# Editing a minibinder against Carrier domain-containing protein

Target, Carrier domain-containing protein (possibly a single domain of it): MESSPQVIQGQAAPSGAPASLVQEVSALWAEHFGCEVGAGDDFFALGGNSMAGIKIIERVEQDYGVRLSVRDFYLAQTPTRVAELIEQGRSGT

Starting minibinder: SIFDVDVEKMSIEELEEYHEKLDPIQVKYRKLKKAAGGNDEALEKILQELADTLADAYEVYKRKQNQ

Structure prediction before any mutation:
Amino acid sequence: MESSPQVIQGQAAPSGAPASLVQEVSALWAEHFGCEVGAGDDFFALGGNSMAGIKIIERVEQDYGVRLSVRDFYLAQTPTRVAELIEQGRSGT
Amino acid sequence: SIFDVDVEKMSIEELEEYHEKLDPIQVKYRKLKKAAGGNDEALEKILQELADTLADAYEVYKRKQNQ
Repeated sequence: MESSPQVIQGQAAPSGAPASLVQEVSALWAEHFGCEVGAGDDFFALGGNSMAGIKIIERVEQDYGVRLSVRDFYLAQTPTRVAELIEQGRSGT
Repeated sequence: SIFDVDVEKMSIEELEEYHEKLDPIQVKYRKLKKAAGGNDEALEKILQELADTLADAYEVYKRKQNQ
């Protein structure tokens, strides 16, 4: 039963992450790439690399106290998904 | 294949080189997925294997650095 809620109108409904957190993650990525990054932009499609992803994970731990799993980060793809992971981690503590 | 390796046997330097080898491959396939509209099952499977492989390699890398 893989797809019952899979008919999404082009993206997930607002997640459990505050919009300000999504903007902050987008800004971290924009700082790395030197260009504006949207909440739905894929880190690796923008030209990110695995070591840059690790640095972002470390920065998130420093700034938010949440240690993201590397696998979850690489699969999350976008600032929106990463912000959801951060929110889940800090609200579950 | 590049995914079928034993990362536990790699040195720290070899793990760094392995990440550098896989990075442009991941970027390439992410761009191909975007160009294809995101509905290519074969591309999605490759991207999942890359994510799993890179994550496994990093966990070993981090552990060896912390010895």

All structures and binding outcomes here were predicted by computation, and none was measured.

1. The first round made A51G+L54M in the binder's second helix, where A51 lay against target L75 and L54 against target S50 and Y74. Predicted binding was about the same, so the starting design stayed. G51 only grazed target Y74, while M54 kept Y74 and lost S50. The lost contacts apparently mattered little in this setting.

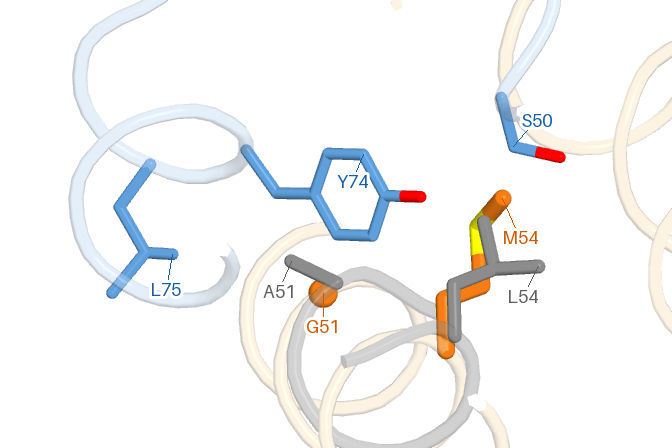
A51G+L54M, with old side chains in gray, new ones in orange, and target S50, Y74 and L75 in blue. The close-ups each come from a single predicted structure, whose polar contacts are dashed; some don't hold up in repeat predictions, and the text doesn't count them.

2. L54Y+A55T replaced the same leucine and the neighboring alanine, which sat against target V70 and R71. The pair was predicted to be neutral and was not kept. Y54 still met target S50 and Y74, and T55 hydrogen-bonded to the backbone of target R71, possibly making up for the alanine's lost packing.

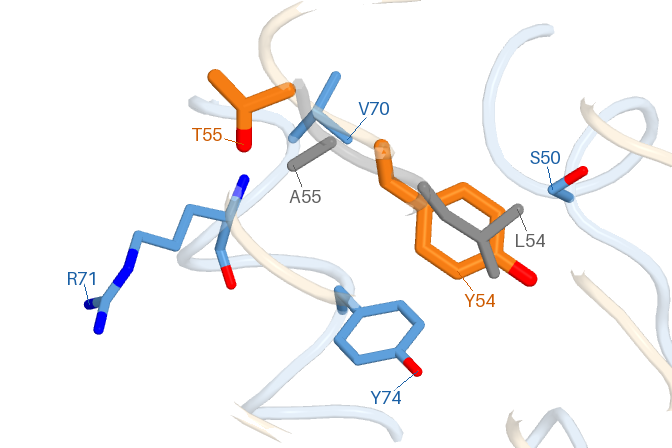
L54Y+A55T beside target S50, V70, R71 and Y74.

3. Q26F+Q48E changed a glutamine in each helix. Q26, in the first, touched target F44, while Q48 had no lasting contact. The modelled interaction got stronger, and this became the best design so far. F26 reached target Y74 as well as F44, and E48 rested on target L75. A phenyl ring plausibly suited the aromatic target residues better than a polar amide did, although this round could not separate the edits.

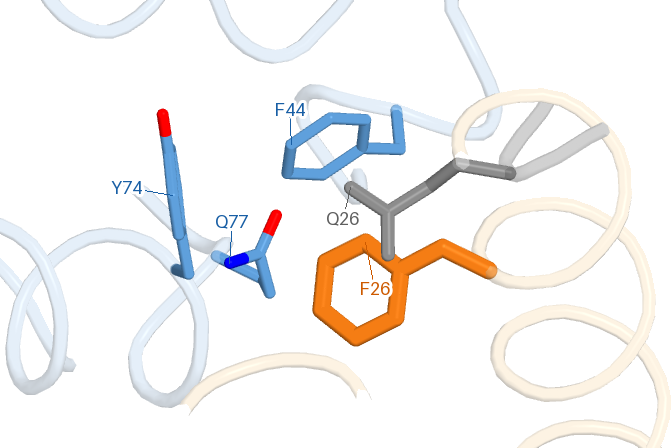
Q26F with target F44, Y74 and Q77.

4. Next came D23H+K31M in the first helix. D23 lay against target N49 and S50 and hydrogen-bonded to both the backbone and side chain of S50; K31 had no stable partner on the target. Predicted binding was far weaker, and the edits were dropped. The binder could not be placed reliably, leaving no new contacts to read. The likelier cause was loss of the carboxylate, a compact hydrogen-bond acceptor that histidine imitates poorly.

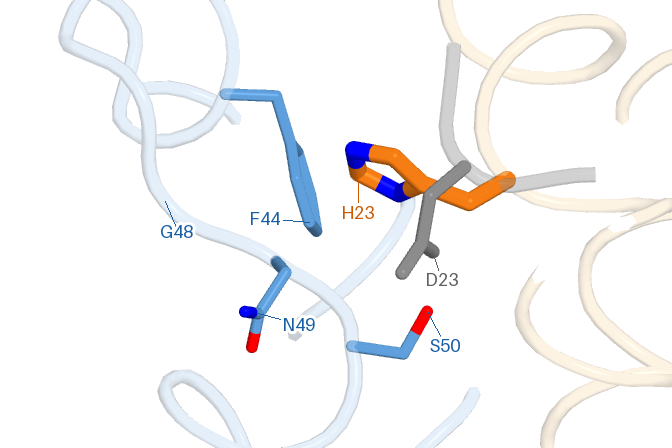
D23H with target F44, G48, N49 and S50.

5. V27K+Y58I altered a first-helix valine touching target F44 and a second-helix tyrosine touching target I54 and V70. Predicted binding hardly moved, and neither edit was retained. K27 kept target F44 and hydrogen-bonded to the G48 backbone, while I58 added target M51 to the tyrosine's partners. Binder H19 gained a hydrogen bond to target S50, and binder E48 left target L75. Gains and losses may have cancelled.

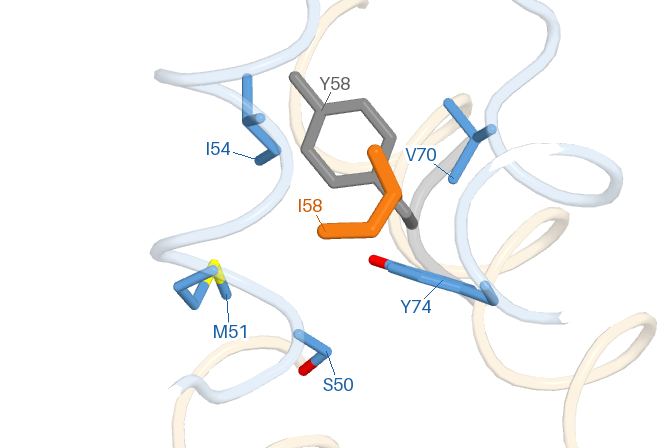
Y58I among target S50, M51, I54, V70 and Y74.

6. V27W+A51V enlarged the binder residues lying on target F44 and L75, respectively. This was predicted to weaken binding and was discarded. W27 covered target F44 and A45, and V51 met target R71, Y74 and L75. However, binder E48 lost target L75, and binder D52 and A55 stopped packing against target R71. The extra bulk may have disturbed the seating of the second helix.

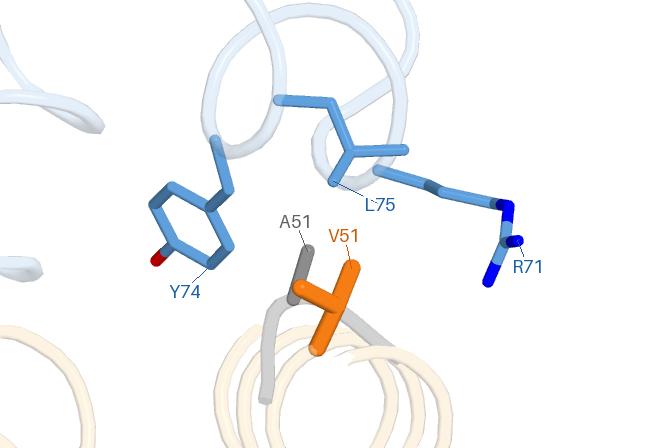
A51V facing target R71, Y74 and L75.

7. A51S+A55Q put polar side chains in place of the alanines that contacted target L75 (A51) and target V70 and R71 (A55). The variant was expected to be a weaker binder and was set aside. S51 now touched target R71, and Q55 kept only V70. Binder E48 and D52 again lost their packing against target L75 and R71, suggesting that this stretch of helix fitted less closely.

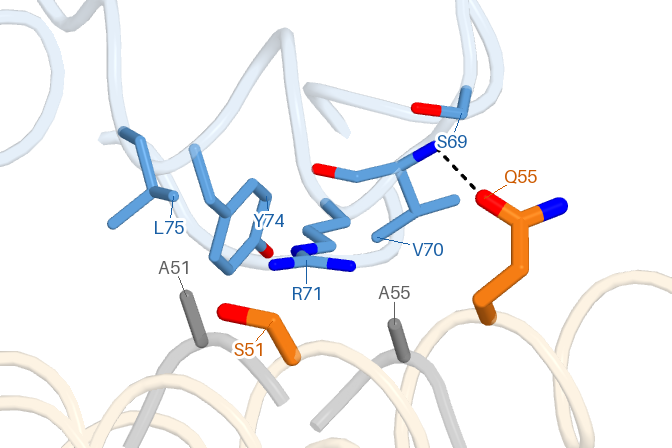
A51S+A55Q with target S69, V70, R71, Y74 and L75.

8. D52E+A55L lengthened both the aspartate that formed a salt bridge with target R71 and the alanine next to target V70 and R71. The modelled interaction got much weaker, so the best design so far stood. No trustworthy arrangement of the complex emerged. Glutamate preserved the charge, so crowding by leucine was a reasonable suspect, though a misplaced salt bridge was also possible.

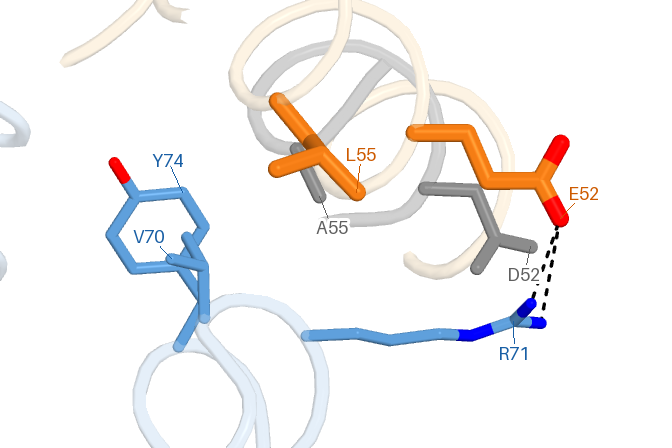
D52E+A55L with target V70, R71 and Y74.

9. F26L+L54M replaced the ring contacting target F44 and Y74 and the leucine contacting target S50 and Y74. The pair was predicted to be deleterious and was not carried forward. L26 held only target F44, and M54 only target Y74. Since L54M had been tolerated in round 1, suspicion fell mainly on the loss of the ring's reach to Y74.

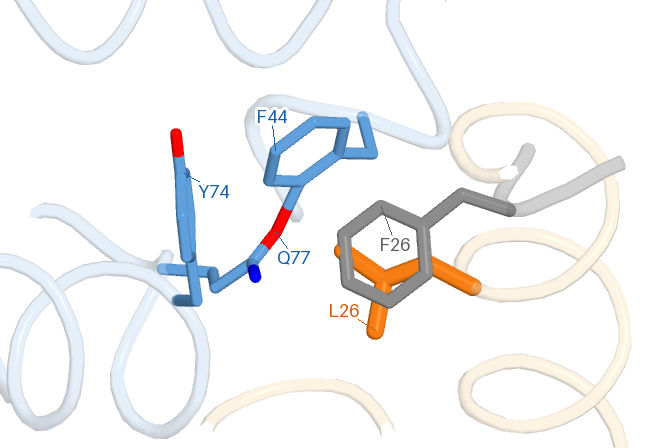
F26L near target F44, Y74 and Q77.

10. D52P+A55D removed the acid paired with target R71 and introduced another where alanine met target V70 and R71. Predicted binding was essentially unchanged, and the edits were left behind. The binder shifted: P52 made no consistent contact, and D55 hydrogen-bonded to the backbone of target V70. Binder E16, H19 and K33 picked up target M51, I54 and Q77, respectively, while binder R30 lost Q77 and binder E48 and A51 lost L75. The new placement seemed to compensate for the missing salt bridge.

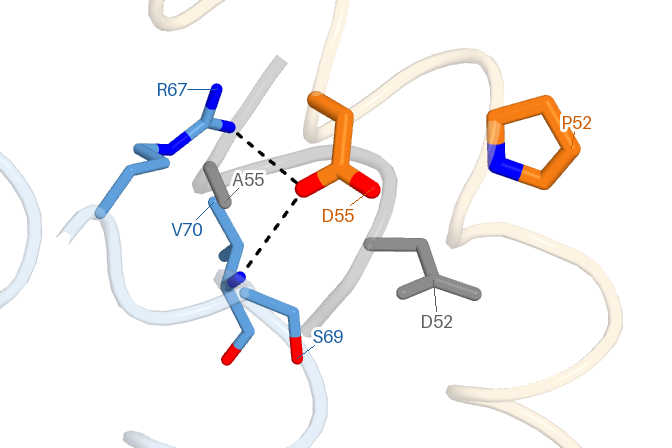
D52P+A55D near target R67, S69 and V70, with the old binder overlaid on the new pose.

11. In V27A+E48L, the outgoing valine touched target F44 and the outgoing glutamate touched target L75. The modelled interaction held level, and neither edit was adopted. A27 only brushed target F44, L48 stayed on target L75, and binder H19 gained a hydrogen bond to target S50. Neither the valine's bulk nor the glutamate's charge appeared essential.

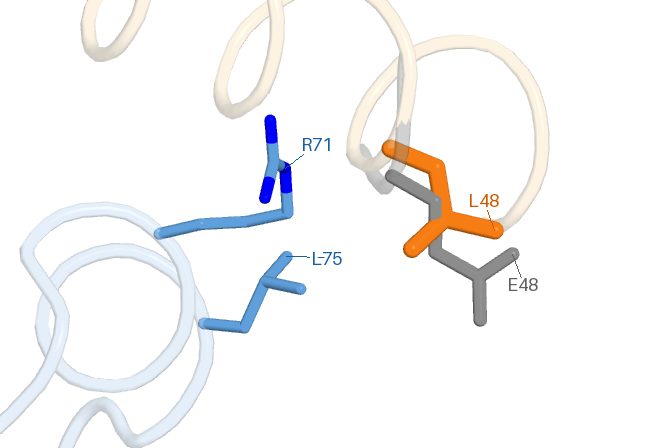
E48L beside target R71 and L75.

12. K31I+E48W exchanged a lysine without a regular target contact and the glutamate next to target L75. The variant was expected to bind about equally well and was not kept. I31 remained unengaged, while W48 spanned target R71 and L75. Tolerance of such different side chains suggested that binder position 48 was peripheral.

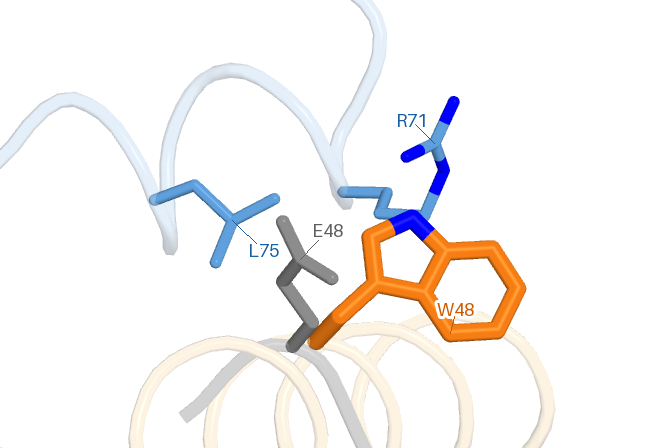
E48W beside target R71 and L75.

13. E59Q+Y61F fell late in the second helix, where E59 skimmed target V70 and Y61 leaned on target M51. These edits were predicted to be neutral, leaving the round 3 design in place. Q59 had no persistent contact, and F61 maintained the one with target M51. The ring, a good partner for methionine, seemed sufficient without its hydroxyl.

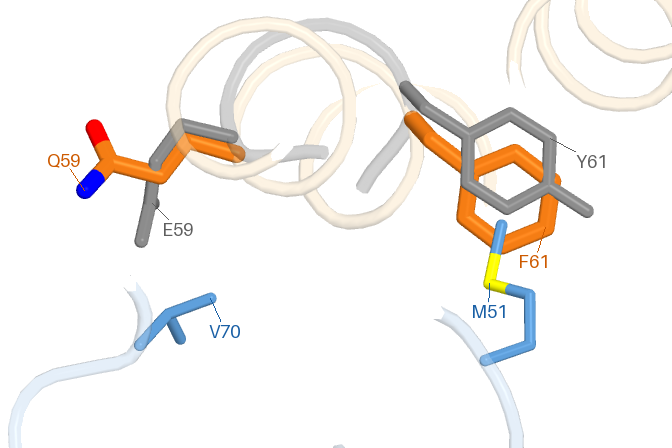
E59Q+Y61F with target M51 and V70.

14. H19M+Y58I replaced a first-helix histidine lying on target M51 and the tyrosine on target I54 and V70. Predicted binding was stronger, and both edits entered the best design so far. M19 met target S50, I58 met target S50, I54 and V70, and binder Y61 gained target I54. Binder E48 and L54 lost target L75 and S50, respectively. Y58I had brought no gain alongside V27K, so the benefit may have come from methionine, or from the two nonpolar residues fitting together around target S50.

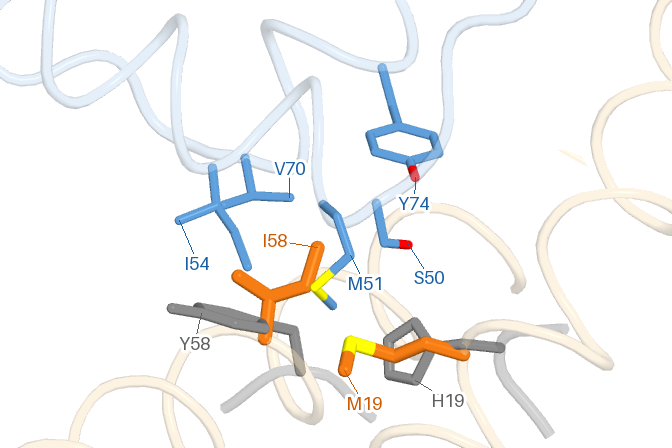
H19M+Y58I among target S50, M51, I54, V70 and Y74.

15. V27L+D52W changed the valine on target F44 and the aspartate salt-bridged to target R71. The modelled interaction got weaker, and the pair was dropped. L27 kept target F44, and W52 lay against target R71 without a charge to pair with it. Binder E59 gained packing and a backbone hydrogen bond at target V70, but binder R30 and A51 lost target Q77 and L75. The missing salt bridge, without the repositioning seen in round 10, was a plausible cause, as was added bulk.

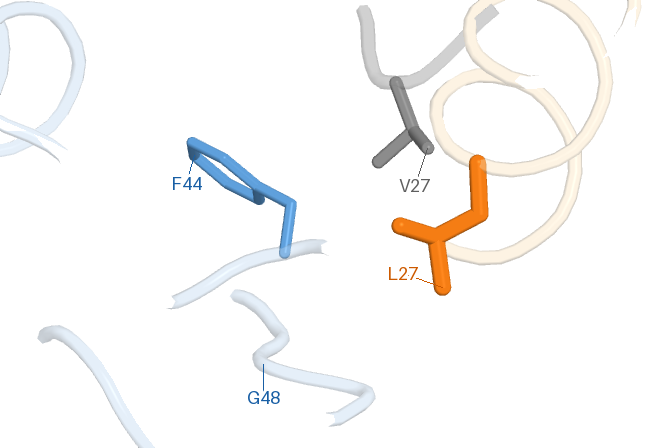
V27L near target F44 and G48.

16. F26L+Y61E substituted two aromatic residues, F26 against target F44 and Y74 and Y61 against target M51 and I54. The combination was predicted to weaken binding greatly and was rejected. L26 retained only target F44, E61 scarcely reached target M51, and binder M19 came away from target S50. The drop exceeded that in round 9, suggesting an added cost for replacing a ring with a charge beside nonpolar target residues.

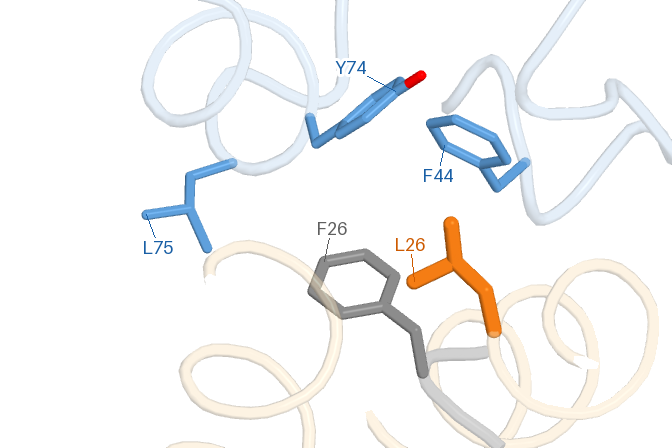
F26L with target F44, Y74 and L75.

17. R30T+L54I edited both helices. R30 formed a salt bridge with target D42 and lay along target F44 and Q77, while L54 touched target Y74. Predicted binding was far stronger, making this the best design so far. T30 hydrogen-bonded to target Q77, and binder I54 stayed on target Y74. A short polar residue may have been less costly to hold in place than a flexible arginine, or isoleucine may have fitted the ring better. The contacts did not explain so large a gain, and neither edit was tested alone.

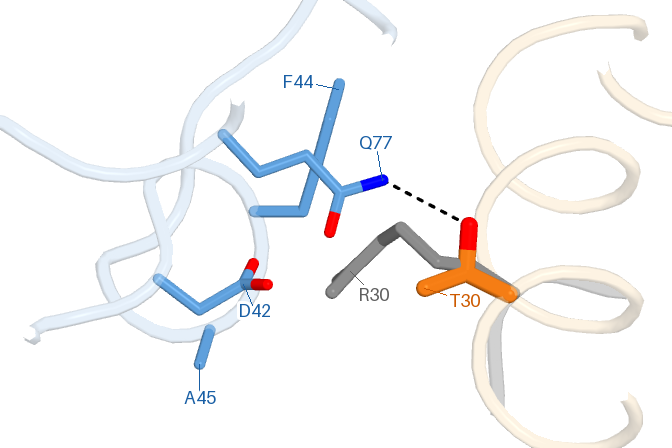
R30T with target D42, F44, A45 and Q77.

18. A55E+I58L replaced the alanine against target V70 and R71 and the isoleucine against target S50, I54 and V70. The result was expected to be a much weaker binder and was not kept. Both new residues preserved those partners, and E55 added hydrogen bonds to the backbone of target V70 and R71, but binder Y61 lost target I54. These changes hardly accounted for the size of the drop. Confining a long, charged side chain at position 55 may have been costly, though leucine's different shape could also have contributed.

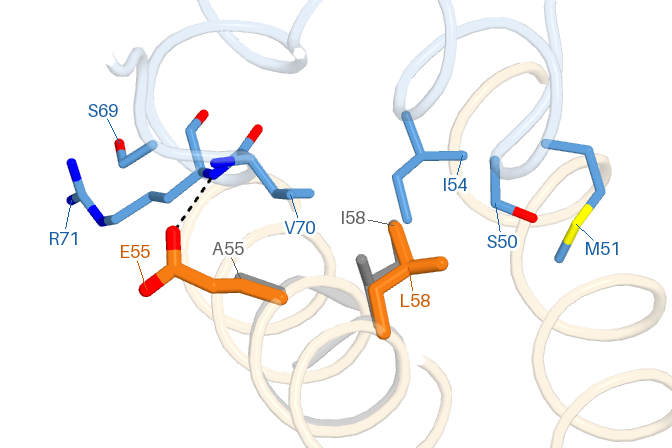
A55E+I58L among target S50, M51, I54, S69, V70 and R71.

The best design overall came from round 17. It carried H19M+Q26F+R30T+Q48E+L54I+Y58I, had a confidently modelled interface, and was predicted to bind far more strongly than the start.

Final design: SIFDVDVEKMSIEELEEYMEKLDPIFVKYTKLKKAAGGNDEALEKILEELADTIADAIEVYKRKQNQ

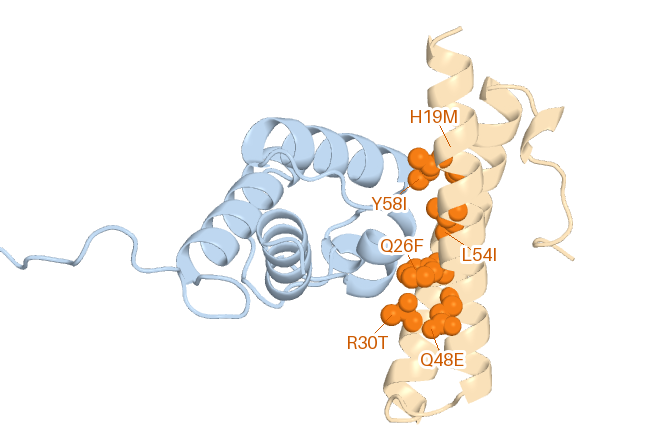
The final complex, with the target in pale blue, the binder in pale orange, and side chains that differ from the start as orange spheres.

On the binder's first helix, the predictions favored an aspartate at 23, hydrogen-bonding to target S50 and Y74, and an aromatic ring at 26, against target F44, Y74 and L75. The favored design flanked these with methionine at 19 on target S50 and M51, valine at 27 on target F44, and a short polar threonine at 30 bonded to target Q77. The salt bridge to target D42 was dispensable.

On the second helix, they favored alanines at 51 and 55, close against the target's V70, R71 and L75 patch, and an aspartate at 52 paired with target R71. Nonpolar packing completed the interface: isoleucine at 54 on target Y74, isoleucine at 58 on target S50, I54 and V70, and a ring at 61 on target M51 and I54. Binder positions 31, 48 and 59 appeared permissive.

Because edits came in pairs, these preferences remained inferences. The predictions argued against replacing binder D23, removing the rings at 26 or 61, and putting valine or serine at 51, larger hydrophobic residues at 27, or tryptophan at 52. At 55, threonine was tolerated, as was aspartate with a shifted binder, but every variant with glutamine, leucine or glutamate there was predicted to bind more weakly.